Fitting a nanobody to the helical face of a Nocardia STAS domain

The chemical problem at this site is how to cover a largely greasy, helical surface while satisfying the polar groups scattered across it: serine hydroxyls, exposed backbone and an arginine. The target is a STAS domain-containing protein from an unclassified Nocardia, and the binder is a 112-residue nanobody. The structures are models, and every statement about binding comes from a prediction, with nothing measured.

Target sequence: MQQRSHGANVVLAVEGEVDMSSAPVLNSALEQALRAHPPVLVVDMSKVEFFGSAGMSVLIAASDAQPNTLRVVPSYAVRRPIEVAALDQLLALFDTVEAALAAGGTPPIG

Starting nanobody: EVQLVESGGGLVQAGGSLRLSCVASGIPRSSDVLAWYRQPPGNERDWVATIVMGLTPTADSVKGRFTVSRDNAKNTLYLQMNSLEPEDTATYYCWDLETHIWGQGTLVTVSS

Modelled complex:
């Protein structure tokens, strides 16, 4: 996982698999990034190849802890389960990092 | 073998209540994310409610009337349905995010 700043905003890039063994690493990275209270935290998951319920729980907990801060750029492996669980109303999804950074105060869907 | 089995459906008059159950079996432990869907006769499946991290996002059409809960010791997801309306008539399905498995459904019929 790689974190970078974009002005006052933060981008966290995630790759590979987010499963029960790696979800704690994602959770720690999100908690660390959120401690600075960035106006926007983009989680770029566009290269994530597997995403299970442990990873979903981590994203939901982070979004709930700091509302309107987390923005997610999903791969298909991430987007599909979010949509089936109808959690796209709790998670703000974007097609690209650029779109996620450019959006104003767009609320989560639903 | 992973299976989800819904039960508790039946015929009820408008204004009545039912509690649906979804029992998961064949999973070493309960999934962290479970959802209820419903399919009205002749229509597509519609999302009803999800449970994740103790949060229970719920569709606006049933908010305040339906409550989702779970009993992890029994690997069971519940849907408490109150103030039922004829529009709630549907087959109700549960879904598990980890396995992507749907149950076979339980029919709820609400008569006026």
């Amino acid at each position: 996982m790689q974190q970078r700043s974009h002005g006052a905003n933060v981008v966290l890039a995630v790759e590979g698999e987010v499963d029960m063994s790696s979800a704690p690493v994602l959770n720690s990275a999100l908690e660390q990034a959120l401690r600075a209270h960035p106006p926007v935290l983009v989680v770029d998951m566009s290269k994530v190849e597997f995403f299970g319920s442990a990873g979903m729980s981590v994203l939901i907990a982070a979004s709930d802890a700091q509302p309107n801060t987390l923005r997610v750029v999903p791969s298909y492996a991430v987007r599909r389960p979010i949509e089936v669980a109808a959690l796209d109303q709790l998670l703000a999804l974007f097609d690209t990092v650029e779109a996620a950074l450019a959006a104003g105060g767009t609320p989560p869907i639903g | 073998e992973v299976q989800l089995v819904e039960s508790g459906g039946g015929l009820v008059q408008a204004g009545g209540s039912l509690r649906l159950s979804c029992v998961a079996s064949g999973i070493p432990r309960s999934s962290d994310v479970l959802a209820w869907y419903r399919q009205p006769p002749g229509n597509e499946r519609d999302w009803v409610a999800t449970i994740v991290m103790g949060l229970t996002p719920t569709a606006d059409s049933v908010k305040g009337r339906f409550t989702v809960s779970r009993d992890n010791a029994k690997n069971t997801l519940y849907l408490q349905m109150n103030s039922l309306e004829p529009e709630d008539t549907a087959t109700y399905y549960c879904w598990d995010l980890e396995t992507h498995i749907w149950g076979q459904g339980t029919l709820v019929t609400v008569s006026s």

Numbering runs sequentially along each chain, without antibody conventions. At the outset, the binder's Asp32 and Val33 in CDR1 and Leu97 and Glu98 in CDR3 gather around target Ser53. Its Tyr37, Trp47, Thr50, Trp95 and Trp102 cover the target stretch from Val84 to Gln89, while CDR2 reaches target Ser57, Ile60 and Leu90. Each round mutates the parent sequence, meaning the best design so far.

The first round changes leucine 97 to valine in CDR3, and the predicted affinity declines. Leucine lies against target Gly52, Ser53, Met56 and Pro81. The shorter valine gives these up for Val84 and Ala85, and the whole pose shifts, with binder Val33 leaving target Met56. Leucine's reach probably helps hold the nanobody in register, and it stays.

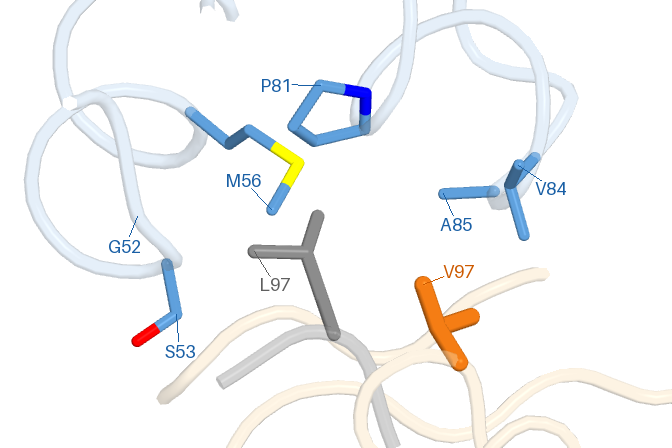
Leucine 97 to valine, with the old side chain gray, the new one orange, and target residues including Met56, Pro81 and Val84 blue. Here and below, any dashes link polar atoms that lie close in one sampled model; the discussion ignores those that don't recur across predictions.

With methionine 53 to arginine in CDR2 and histidine 100 to aspartate in CDR3 introduced together, the computed affinity rises. Methionine simply rests against target Ser57, whereas arginine also hydrogen-bonds to it and extends to Ala61. Histidine only grazes target Pro81, whereas aspartate forms a salt bridge with Arg80. Both give a polar target group a partner, so either could account for the gain. Both enter the parent sequence.

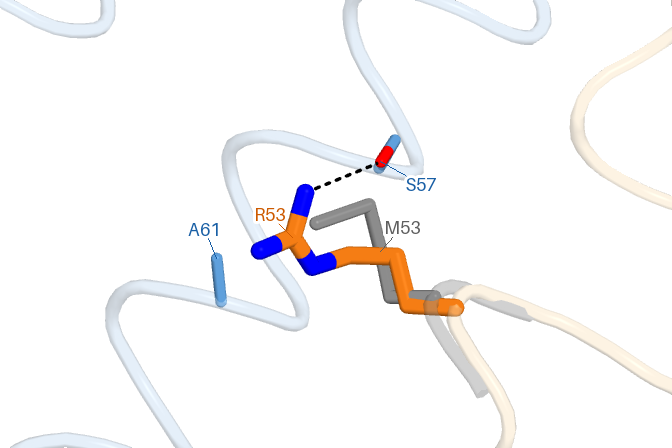
Methionine 53 to arginine, beside target Ser57 and Ala61.

With glutamate 98 to serine in CDR3, the binder is predicted to underperform the parent sequence. Glutamate hydrogen-bonds to both the backbone and the side chain of target Ser53. Serine scarcely makes contact, presumably because it is too short to span the gap, so glutamate is retained.

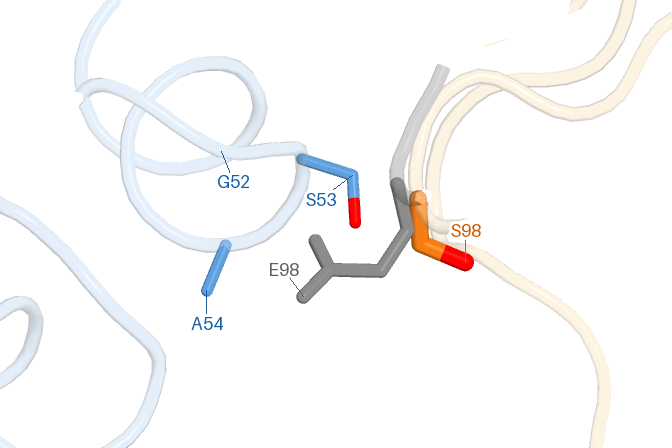
Glutamate 98 to serine, near target Gly52, Ser53 and Ala54.

Relative to the parent sequence, proline 57 to leucine in CDR2 raises the modelled affinity. Proline only skims target Leu87, Gln89 and Leu90, while leucine projects far enough to settle against Leu90. Burying one aliphatic side chain against another is a plausible source of the gain, as is a hydrogen bond that appears between the backbone of binder Asp32 and target Ser53. Leu57 is carried forward.

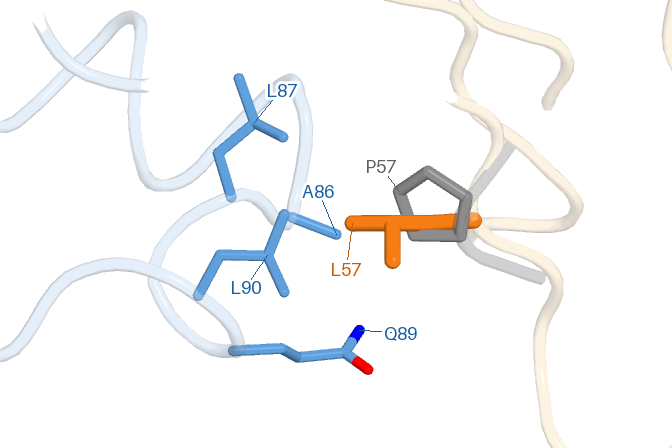
Proline 57 to leucine, with target Leu87, Gln89 and Leu90.

With glutamate 98 to asparagine and threonine 99 to tyrosine installed in CDR3, the nanobody is expected to be an equivalent binder. Asparagine reproduces glutamate's hydrogen bonds to target Ser53, and neither threonine nor tyrosine at 99 makes lasting contact with the target. The parent sequence stands.

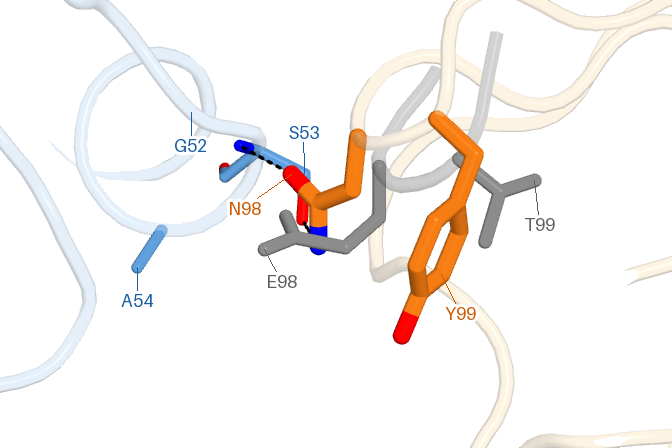
Glutamate 98 to asparagine and threonine 99 to tyrosine, with target Gly52, Ser53 and Ala54.

For glutamate 98 to asparagine alone, the predicted affinity holds steady. The hydrogen bonds to target Ser53 again survive, so a neutral amide can apparently do glutamate's job. This also suggests that Tyr99 contributes little either way in the preceding pair. Asparagine is not adopted.

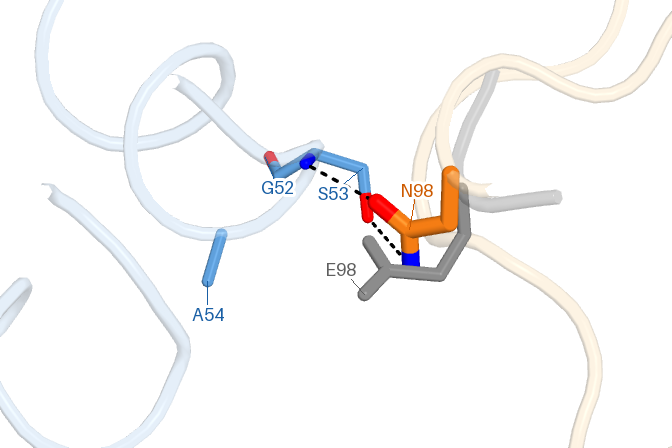
Glutamate 98 to asparagine, facing target Ser53 and its neighbors Gly52 and Ala54.

When glutamate 98 to aspartate is introduced, the computed affinity rises. Aspartate preserves the hydrogen bonds and also nestles against target Ser53. That serine lies at the start of a helix, where free backbone amides and the helix dipole generally welcome a carboxylate. Aspartate may succeed by combining glutamate's charge with asparagine's compactness, and it joins the parent sequence.

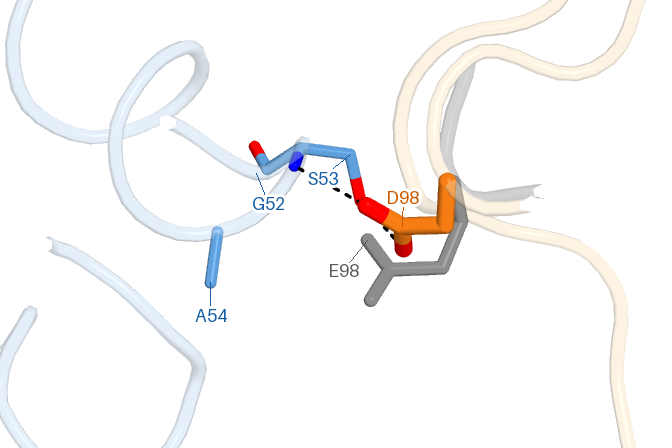
Glutamate 98 to aspartate, against target Ser53, with Gly52 and Ala54 alongside.

Carrying leucine 97 to methionine and aspartate 100 to glutamate, the binder matches the parent sequence in the prediction. Methionine keeps all of leucine's partners and adds target Phe51, while glutamate maintains the salt bridge to Arg80. Each seems a workable substitute, although opposing effects could be cancelling. Neither is kept.

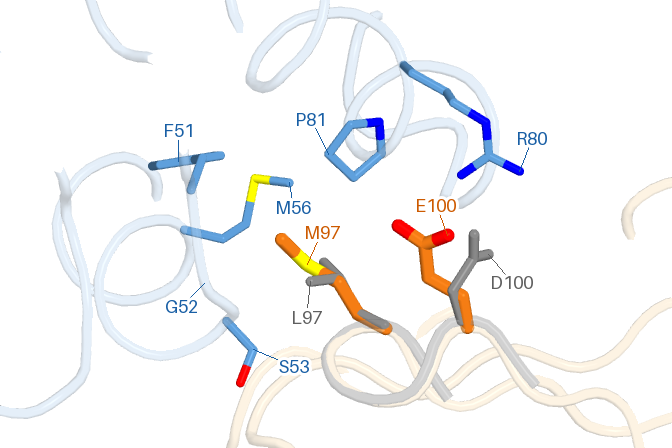
Leucine 97 to methionine and aspartate 100 to glutamate, with target Phe51, Met56, Arg80 and Pro81.

Against the same parent sequence, aspartate 32 to tyrosine in CDR1 leaves the modelled affinity at baseline. The ring spreads over target Met20, Ser53 and Ala54, and the backbone hydrogen bond to Ser53 persists. Aspartate's hydrogen bond to target Ser57 goes, but binder Arg53 picks up that partner. It looks like an even trade, and Asp32 remains.

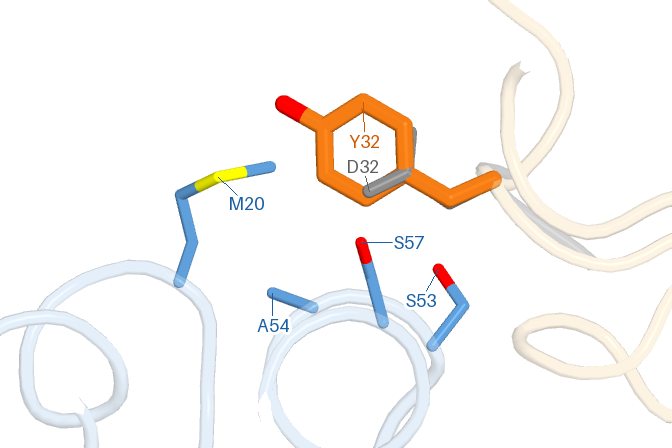
Aspartate 32 to tyrosine, among target Met20, Ser53, Ala54 and Ser57.

With leucine 97 to isoleucine installed, the nanobody is expected to be a far inferior binder. Isoleucine still meets target Ser53, Met56 and Pro81 but loses Gly52, and binder Asp32, Val52 and Leu57 each shed a contact. Isoleucine and valine both branch at the beta carbon, unlike leucine and methionine, so I suspect that bulk near the backbone disturbs how this loop seats. Leu97 is retained.

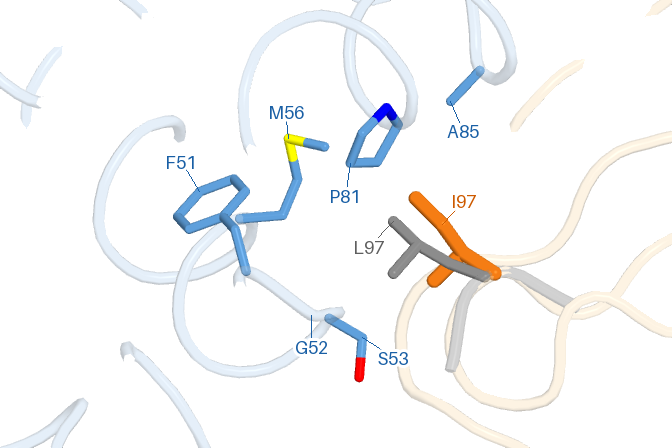
Leucine 97 to isoleucine, with target Gly52, Ser53, Met56 and Pro81.

For the lysine variant at CDR2 position 55, leucine 55 to lysine, the predicted affinity is essentially unchanged. Leucine just brushes target Ile60 and Leu90. Lysine lays its chain along both and forms a salt bridge with Asp64. The added contacts bring no gain, perhaps because an exposed ion pair hardly repays the cost of shedding water and ordering a flexible chain. Lysine is not taken up.

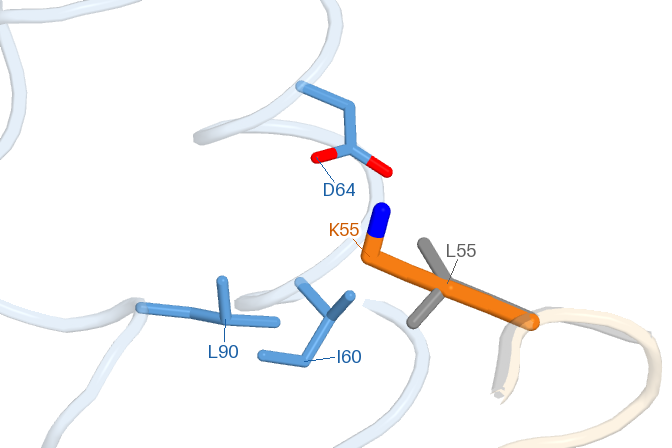
Leucine 55 to lysine, near target Ile60, Asp64 and Leu90.

With tryptophan 95 to methionine introduced at the base of CDR3, the computed affinity falls sharply. The indole covers target Val84 and Ala85, whereas methionine hardly reaches Val84. Binder Tyr37, Trp47 and Thr50 also lose packing along this stretch. The broad, rigid ring probably supports the whole hydrophobic cluster, and it stays.

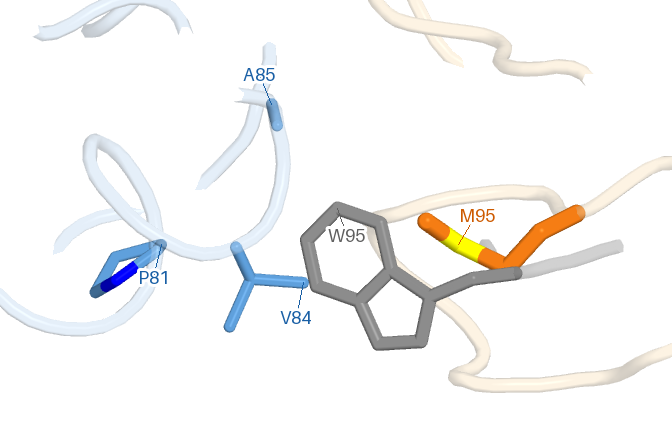
Tryptophan 95 to methionine, opposite target Pro81, Val84 and Ala85.

With valine 33 to asparagine in CDR1, the binder is predicted to fall far short of the parent sequence. Valine sits against target Ser53 and Met56, but the variant yields no reliable bound structure, so there are no new contacts to interpret. An amide may be costly to bury beside a methionine. Val33 is kept.

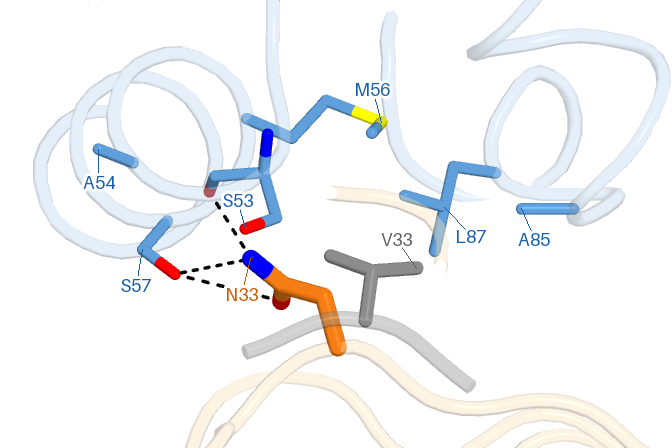
Valine 33 to asparagine, with target residues including Ser53 and Met56.

Compared with the parent sequence, aspartate 98 to asparagine together with aspartate 100 to tyrosine greatly lowers the modelled affinity. Asparagine keeps the hydrogen bonds to target Ser53 but not the snug fit, and tyrosine abandons the Arg80 salt bridge to lean on Pro81. The earlier rounds imply some cost for asparagine relative to aspartate, but the loss cannot be divided between the two mutations. Both are discarded.

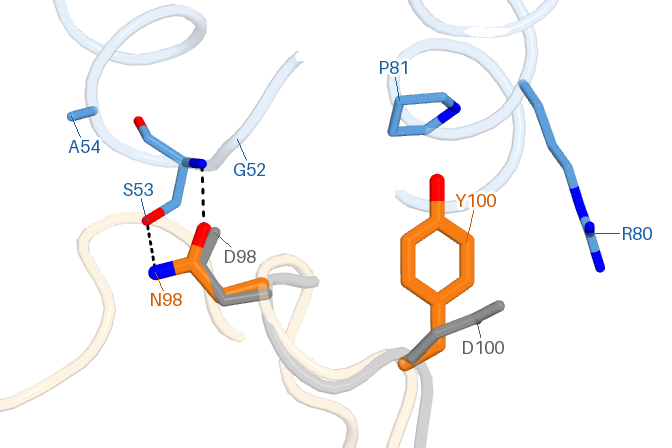
Aspartate 98 to asparagine and aspartate 100 to tyrosine, with target Ser53, Arg80 and Pro81.

With aspartate 100 to tryptophan installed, the nanobody is expected to bind about as well as before. The salt bridge disappears and binder Leu97 loses target Met56, but the indole lies across Arg80, Pro81 and Val84. The ion pair is therefore replaceable, apparently by sufficiently broad packing. Asp100 stays in the parent sequence.

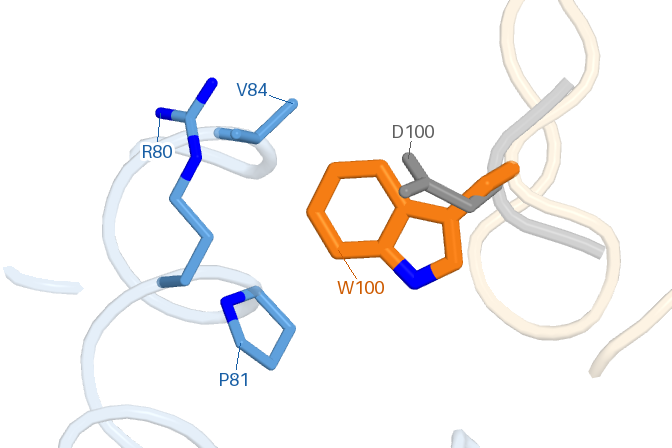
Aspartate 100 to tryptophan, beside target Arg80, Pro81 and Val84.

For the serine 31 to arginine variant in CDR1, the predicted affinity declines. Both side chains make only glancing contact with target Ser53, and the one change elsewhere is that binder Asp32 settles against target Ser57. The contacts do not explain the loss. Serine is retained.

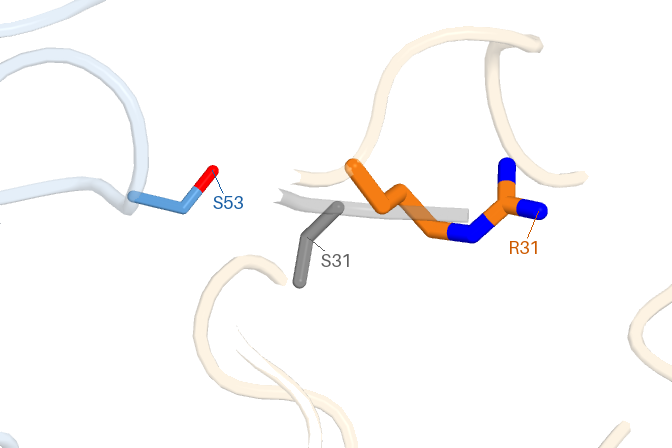
Serine 31 to arginine, near target Ser53.

With leucine 57 to phenylalanine and aspartate 98 to glycine introduced, the computed affinity drops steeply. Phenylalanine keeps target Leu90 and exchanges Gln89 for Ile60 and Leu87. Glycine forfeits the hydrogen bonds to target Ser53, and binder Asp32 loses its backbone bond there too. The serine result at 98 makes glycine a likely contributor, but phenylalanine is never tested alone. Neither is carried forward.

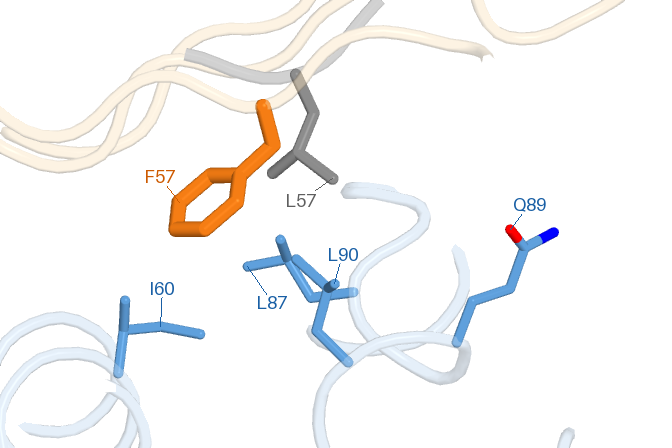
Leucine 57 to phenylalanine, with target Ile60, Leu87, Gln89 and Leu90.

The best design overall is thus the parent sequence reached in round seven, carrying methionine 53 to arginine, proline 57 to leucine, glutamate 98 to aspartate and histidine 100 to aspartate. Its interface is modelled with confidence, and it is predicted to bind far better than the starting nanobody.

Final nanobody: EVQLVESGGGLVQAGGSLRLSCVASGIPRSSDVLAWYRQPPGNERDWVATIVRGLTLTADSVKGRFTVSRDNAKNTLYLQMNSLEPEDTATYYCWDLDTDIWGQGTLVTVSS

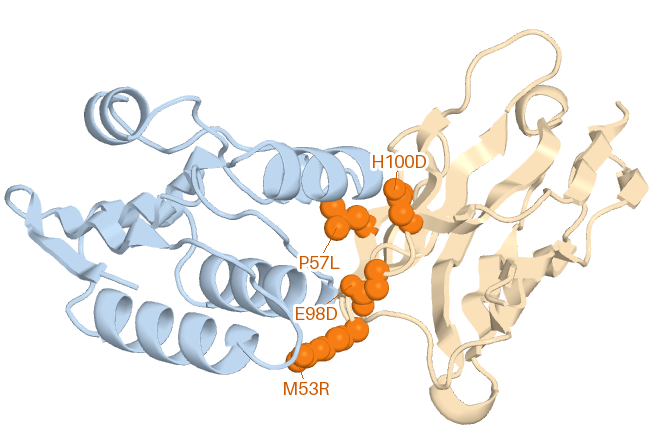
The whole final complex, with the target pale blue, the binder pale orange and the side chains that differ from the start as orange spheres.

The predictions favor a hydrophobic center with well-matched polar groups around it. On the binder, Trp95 should cover target Val84 and Ala85, Val33 should meet Met56, and position 97 should lie between Gly52 and Pro81 as leucine, or possibly methionine. Leucine at 57 extends the nonpolar contact to target Leu90. Binder Tyr37 and Thr50 hydrogen-bond to the backbone of target Val84 and Ala85, with Trp47 and Trp102 packed nearby, although none of these is tested by mutation.

Among the polar positions, the clearest predicted preference is for aspartate at binder 98 to engage target Ser53, ahead of glutamate or asparagine. Binder Arg53 facing target Ser57 and binder Asp100 facing target Arg80 are favored as a pair, with tryptophan an equal alternative at 100. Positions 32, 55 and 99 accept the substitutions tried without predicted gain. The models argue against beta-branched residues at 97, methionine in place of the ring at 95, asparagine at 33, arginine at 31, and any residue at 98 too small to hydrogen-bond with target Ser53.